The target is a bacterial glutaredoxin domain-containing protein.

Target sequence: MAKLENHVLYWRPTCPFCVRVVNYLDEHGIECDMRNVLEDPTAYDDLVVIGGKRQIPCLVIEGRALYESSDIIEHCAQHA

Starting minibinder sequence: RRFEFFSAEALESMTEGEFDEALERLLESRDVSANQVRYFMAIWDAYQKGNLSAEDAEARFERLLA

In silico complex, binder last:
């Protein structure tokens, strides 16, 4: 089991691209902090400040936003 | 209205986030059912992999919305 420190995944369970990312993490035993935008009322506001847009999934890495589910998965595969 | 989100021209400049937003709007308007989402995702995936042209993807989306 590998935890990616200083990584925060912004996601929504009803978003199929987000589910792809979460399923990848689960299948490979990778952990990171997670913010579900449906349950966390400040998550979108924070995401706009960090990355400039409300798009999810977004992996925030040391305060920098990485968008696009395939790029997020590739990053996690390289750094886990 | 129902074809403007997934025209070949729109797809050529569309991000994953824009596709998700368009699909979410169609679910809210009930133009797309939850059961259809997997077909939309499959078409998008084939287009992104280069297995469908933008025009072929448009035609497939139009069929789903018909």
């Amino acid at each position: 089991m590998a935890k990616l420190e200083n990584h925060v995944l912004y996601w929504r369970p009803t978003c199929p691209f987000c589910v792809r990312v979460v399923n990848y993490l689960d299948e490979h035993g990778i952990e990171c902090d997670m913010r579900n935008v449906l349950e966390d009322p400040t998550a979108y506001d924070d995401l706009v400040v960090i990355g400039g847009k409300r798009q999810i999934p977004c992996l925030v890495i040391e305060g920098r936003a990485l968008y696009e589910s395939s790029d997020i998965i590739e990053h996690c595969a390289q750094h886990a | 209205r129902r074809f403007e989100f997934f025209s070949a021209e729109a797809l050529e400049s569309m991000t994953e986030g824009e596709f998700d937003e368009a699909l979410e709007r169609l679910l809210e308007s009930r133009d797309v059912s939850a059961n259809q989402v997997r077909y939309f995702m499959a078409i998008w995936d084939a287009y992104q992999k280069g297995n469908l042209s933008a025009e072929d993807a448009e035609a497939r989306f139009e069929r789903l919305l018909a």

All structures and binding outcomes described here are computational estimates, and none has been measured.

The first variant carries R38E, a charge reversal in the binder's third helix, where R38 makes no lasting contact with the target. With R38E, predicted binding comes out about equal to that of the starting design, which remains the incumbent, the best design so far and the parent of the next variant. The glutamate finds no partner either, which probably explains why the sign of the charge matters so little.

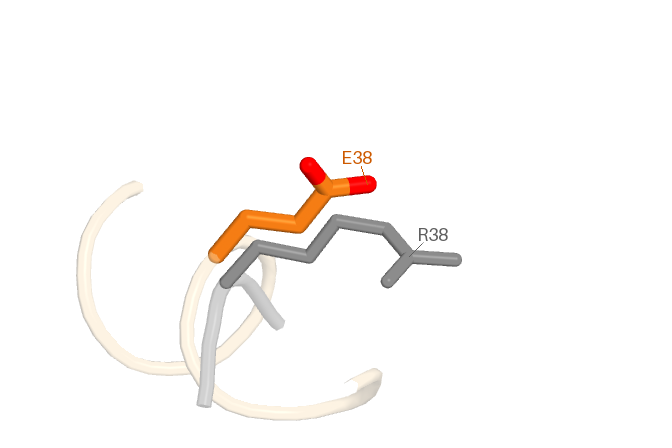
R38E, with no target residue near enough to draw; close-ups show the old side chain in gray, the new one in orange and any target residues in blue. Each close-up shows one of several predicted models, with close polar atoms joined by dashes; a bond that most other predictions lack is treated as absent in the text.

I43T puts a small polar side chain in place of an isoleucine in helix 3 that does not engage the target. Predicted affinity worsens, and the substitution is dropped. The variant cannot be placed on the target with confidence. Direct contacts do not explain the loss, though the isoleucine may support the binder's own fold.

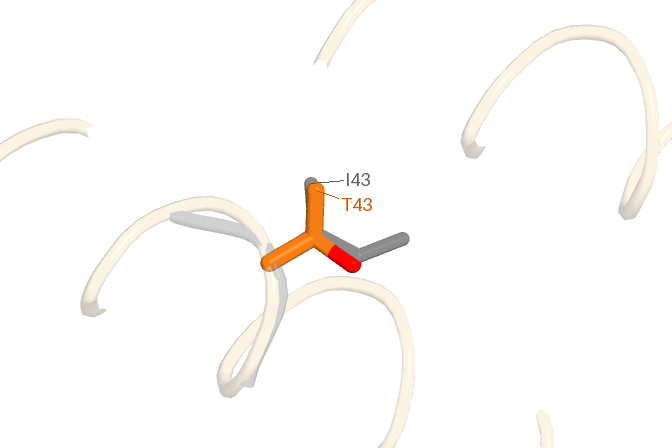
I43T laid onto the earlier design's pose, with no target residue close enough to show.

M41Y changes a helix 3 methionine that rests against the target's P16 and F17. This variant is predicted to be affinity-lowering, so methionine stays. No reliable bound arrangement emerges for it. A flexible methionine can mould itself around proline and phenylalanine rings, and a rigid, broader tyrosine may be unable to fit the same space.

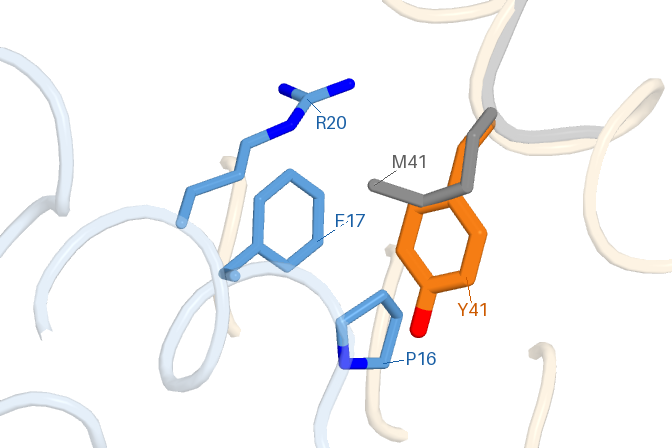
M41Y laid onto the earlier design's pose, beside target residues P16, F17 and R20.

D20N+Q48K alters two helices. The binder's D20, in helix 2, forms a salt bridge with target R12 and lies against target F17, while Q48, in helix 3, has no steady partner. With the incumbent as the baseline, the pair leaves computed affinity about level and is not kept. N20 gives up the salt bridge but contacts target C15 and F17 and hydrogen-bonds to the F17 backbone; K48 stays unengaged. Binder L23 also gains contact with target P16, and binder M41 with target R20. These gains may offset the lost charge pair.

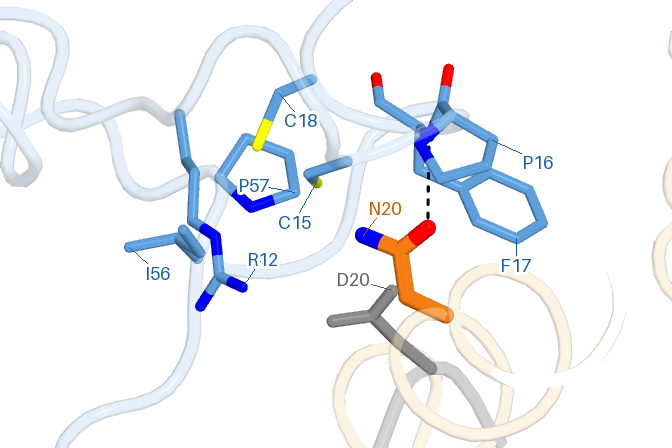
D20N among target residues R12, C15, P16, F17, C18, I56 and P57.

V37F+L64M exchanges hydrophobic residues in helices 3 and 4, neither in steady contact with the target. With both substitutions, modelled binding comes out weaker than for the incumbent, and neither is retained. The bound position is uncertain. Phenylalanine might crowd the nearby target P16, or methionine might disturb the binder's internal packing, but the two effects cannot be separated.

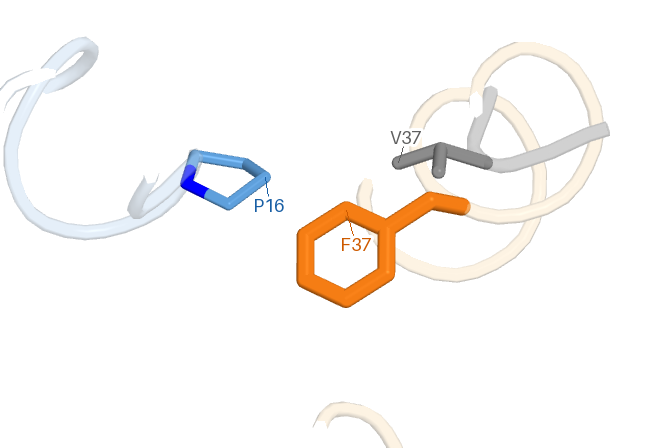
V37F shown with target residue P16.

D20G+D45Y removes two binder aspartates. D20 pairs with target R12 and touches target F17, and D45, in helix 3, forms a salt bridge with target R20. Predicted affinity improves greatly, and the variant becomes the incumbent. G20 only grazes target P16 and F17, whereas Y45 lies against target F17 and R20 and hydrogen-bonds to target R20 and S69. Elsewhere, binder L23 meets target P16, and binder E24 gains packing and a hydrogen bond with target T14.

Tyrosine offers a ring for the hydrophobic surface and a hydroxyl for its polar rim, while the absence of a side chain at position 20 may let helix 2 settle closer. Either or both could account for the gain, which comes despite the loss of both aspartates' salt bridges.

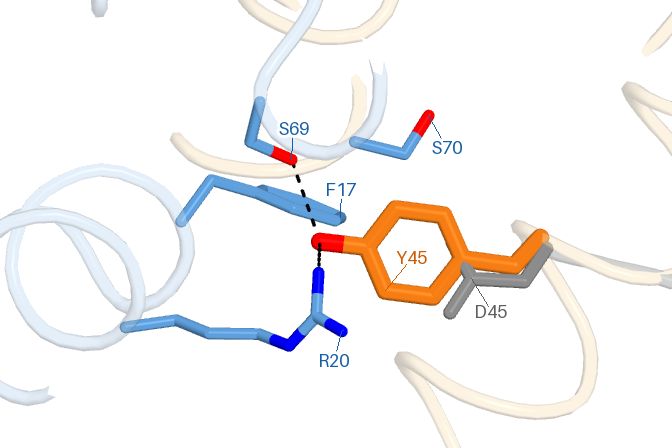
D45Y with target residues F17, R20, S69 and S70, the earlier binder laid onto the variant's pose.

E16W replaces a glutamate in helix 2 that touches target F17, E68 and S69 and hydrogen-bonds to both the backbone and the side chain of S69. It also sits close to the like charge of E68. The variant is predicted to be strongly affinity-lowering and is set aside. It has no dependable bound pose. Tryptophan removes the charge repulsion, but it is bulky and cannot accept hydrogen bonds as a carboxylate does, which suggests that the fit against S69 outweighs the cost of the neighbouring acid.

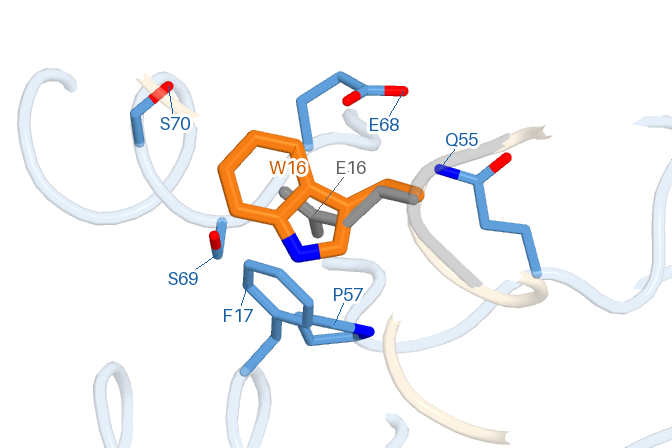
E16W laid onto the earlier design's pose, with target residues F17, Q55, P57, E68, S69 and S70.

E16H+E24S changes the same glutamate along with binder E24, farther along helix 2, which forms a salt bridge with target R12 and both touches and hydrogen-bonds to target T14. Relative to the incumbent, the pair sharply lowers expected affinity, and both glutamates stay. The complex is too uncertain for contacts to be assigned. Histidine may fail to reproduce the bonds to target S69, and serine is short and uncharged, so polar anchors could be lost at both sites.

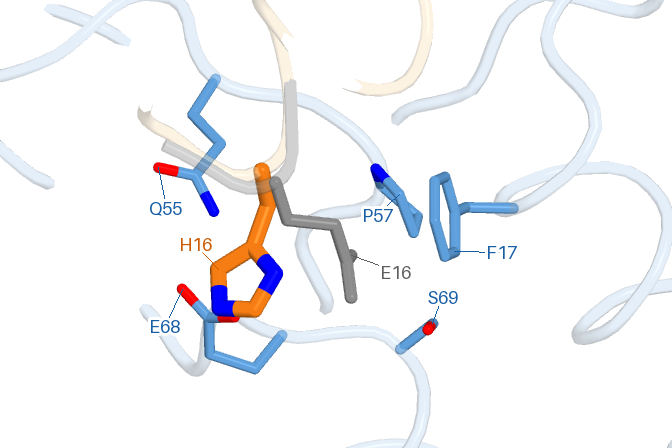
E16H laid onto the earlier design's pose, near target residues F17, Q55, P57, E68 and S69.

T15H+F19W enlarges a binder loop threonine that brushes target Q55 and a helix 2 phenylalanine that leans on target F17. With this pair, predicted binding comes out weaker than for the incumbent, which is kept. H15 now rests against Q55 and W19 still meets F17, so the contacts offer no clear explanation. One of the larger side chains may fit less comfortably.

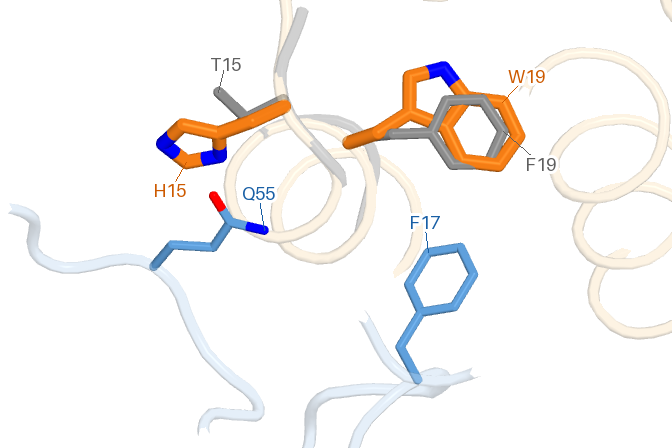
F19W and T15H with target residues F17 and Q55.

L27W introduces a large aromatic group in helix 2, where the leucine makes only glancing contact with target P16. Computed affinity worsens, and leucine is retained. The tryptophan makes no lasting contact with the target. Its ring may have to turn away from P16, adding bulk without covering more of the target.

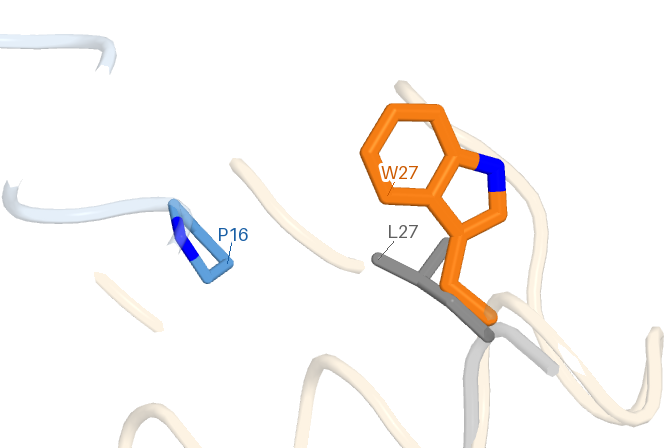
L27W beside target residue P16.

E16R+Y45L replaces the binder glutamate that bonds to target S69 and the tyrosine that engages target F17, R20 and S69. The prediction classes this variant as strongly affinity-lowering, and it goes no further. No convincing bound arrangement is found. Arginine might in principle pair with target E68, but it cannot stand in for glutamate as a hydrogen-bond acceptor, and leucine lacks the tyrosine's ring and hydroxyl. The result fits the earlier losses at position 16, although Y45L may share the responsibility.

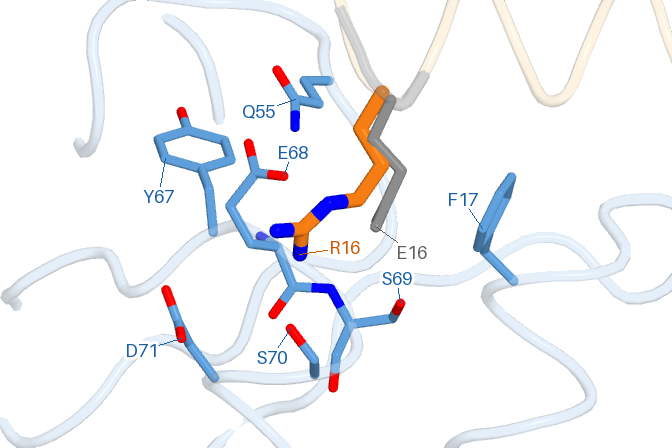
E16R laid onto the earlier design's pose, with target residues including F17, Q55, E68, S69 and D71.

T15N changes only the loop threonine that lightly touches target Q55. Against the incumbent baseline, it raises predicted affinity, and this variant becomes the new incumbent. N15 sits more fully against Q55, and binder E21 gains a salt bridge with target R12. The small amide may suit the glutamine better than branched threonine does, or it may adjust the start of helix 2 and so help E21 reach its partner.

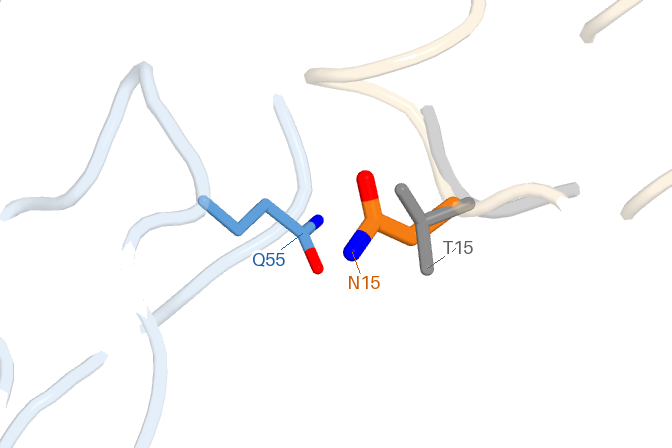
T15N beside target residue Q55.

G17M adds a long side chain in helix 2, where the binder's glycine just reaches target Q55 and I56. With G17M, modelled binding comes out weaker than for the incumbent, so glycine remains. The methionine lies against both target residues, and binder N15 gains a hydrogen bond to Q55. These added contacts do not explain the loss; fitting a flexible chain so close to the target's loop may cost more than it returns.

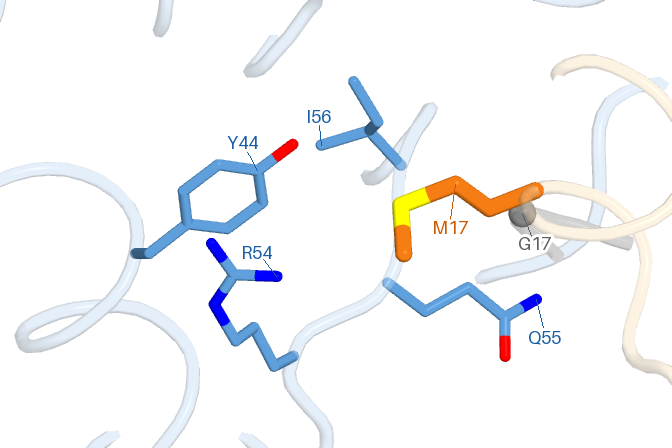
G17M among target residues Y44, R54, Q55 and I56.

N15H+E21A replaces the loop asparagine that rests on target Q55 and the helix 2 glutamate paired with target R12. Expected affinity worsens, and the incumbent stands. H15 keeps contact with Q55, while A21 scarcely reaches R12. The lost salt bridge is a plausible cause, but histidine at position 15 has now appeared in two unfavorable pairs and may also contribute.

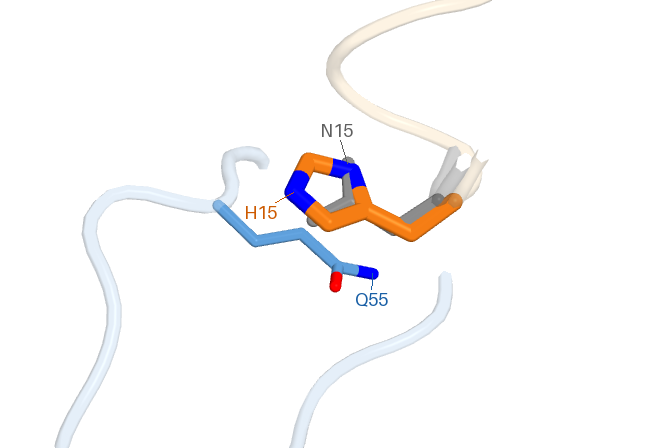
N15H shown with target residue Q55.

D56E lengthens an acidic side chain in helix 4 that has no steady contact with the target. The variant is predicted to be affinity-preserving and is not adopted. E56 likewise stays out of the interface, so a change that conserves charge probably has little to act on.

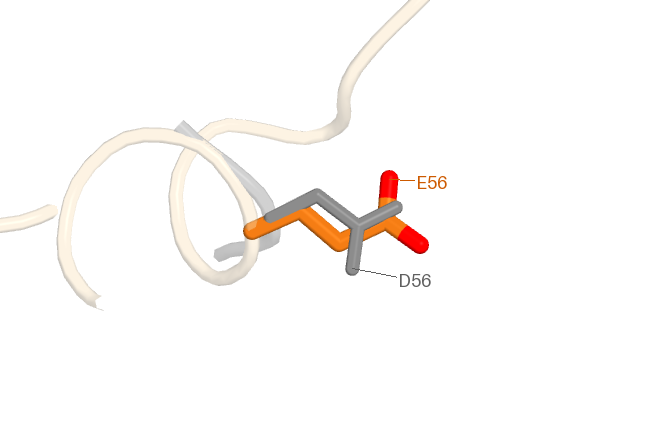
D56E, with no target residue within drawing range.

A34V enlarges a helix 3 alanine that does not engage the target. Compared with the incumbent, it keeps computed affinity near baseline, and the incumbent is unchanged. Valine makes no lasting target contact either, and the binder appears to have room for its extra bulk.

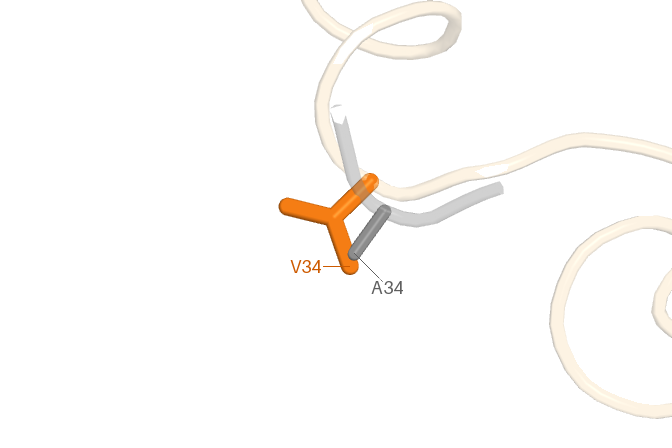
A34V, with no target residue near enough to appear.

E28L exchanges an acid for a hydrophobic residue at a helix 2 position with no regular target partner. With E28L, predicted binding comes out about equal to the incumbent's, and glutamate is kept. The leucine also remains unengaged, and presumably gains nothing without a target surface to cover.

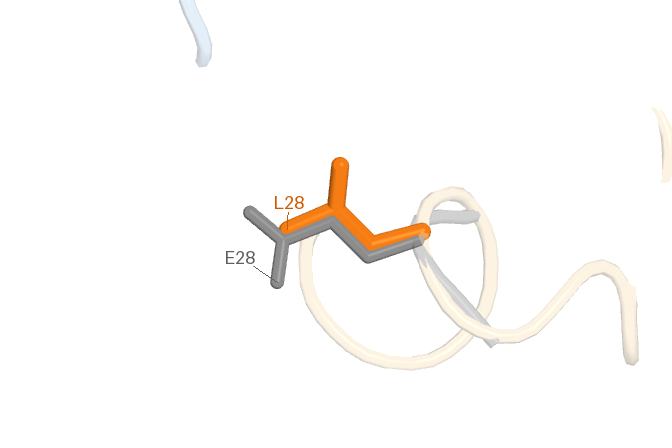
E28L, with no target residue close enough to draw.

R1S+A34V combines a serine at the binder's N-terminus with the valine in helix 3. Neither original residue has a steady contact with the target. Predicted affinity improves, and both substitutions pass into the new incumbent. S1 and V34 stay off the interface, but binder N15 gains a hydrogen bond to target Q55, while binder E21 loses its salt bridge with target R12. Since A34V alone makes little difference, the gain points to R1S, by itself or together with the valine. The effect seems indirect, and the contacts do not reveal how it arises.

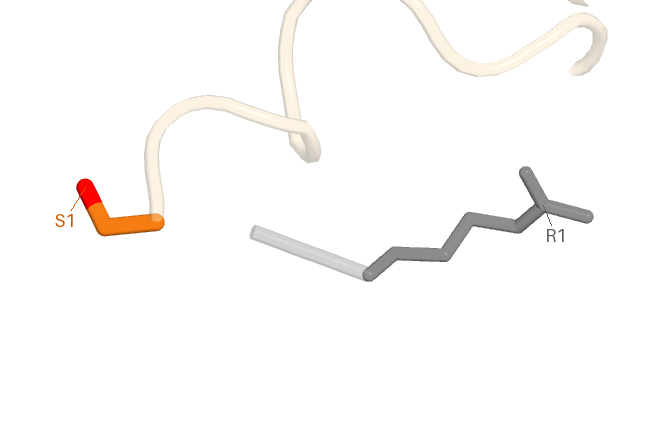
R1S with the earlier binder laid onto the variant's pose and no target residue near enough to show.

This last incumbent is the best design overall. It carries R1S+T15N+D20G+A34V+D45Y, has a confidently modelled interface, and is predicted to bind far better than the starting design.

Final sequence: SRFEFFSAEALESMNEGEFGEALERLLESRDVSVNQVRYFMAIWYAYQKGNLSAEDAEARFERLLA

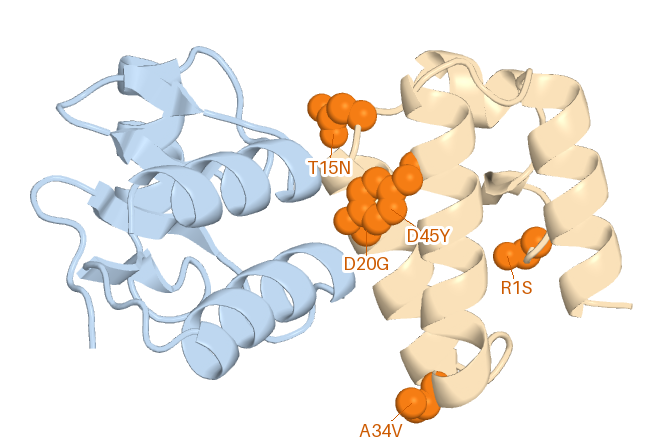
The whole final complex, with the target in pale blue, the binder in pale orange and the side chains that differ from the start as orange spheres.

The predictions favor a binder that covers the target's P16 and F17 with hydrophobic side chains from helices 2 and 3. Binder L23 and V37 meet P16, the aromatic F19, W44 and Y45 gather around F17, and the flexible M41 spans both and reaches target R20. The largest predicted gain comes from combining glycine at binder position 20 with tyrosine at 45, which both packs and hydrogen-bonds.

Around this patch, the predictions favor well-placed polar groups: glutamate at binder position 16 to bond with target S69, glutamate at 24 for target R12 and T14, and asparagine at 15 for target Q55. They argue most strongly against replacing E16, despite the like charge beside it, since every variant lacking it fares far worse. They also discourage extra bulk at binder positions 17, 27 and 41 and threonine in place of I43, with less certain warnings, drawn only from paired substitutions, against histidine at 15, tryptophan at 19 and phenylalanine at 37. Binder positions 28, 34, 38 and 56 tolerate the substitutions tried, whereas at the interface a close fit appears to matter more than added size or any one salt bridge.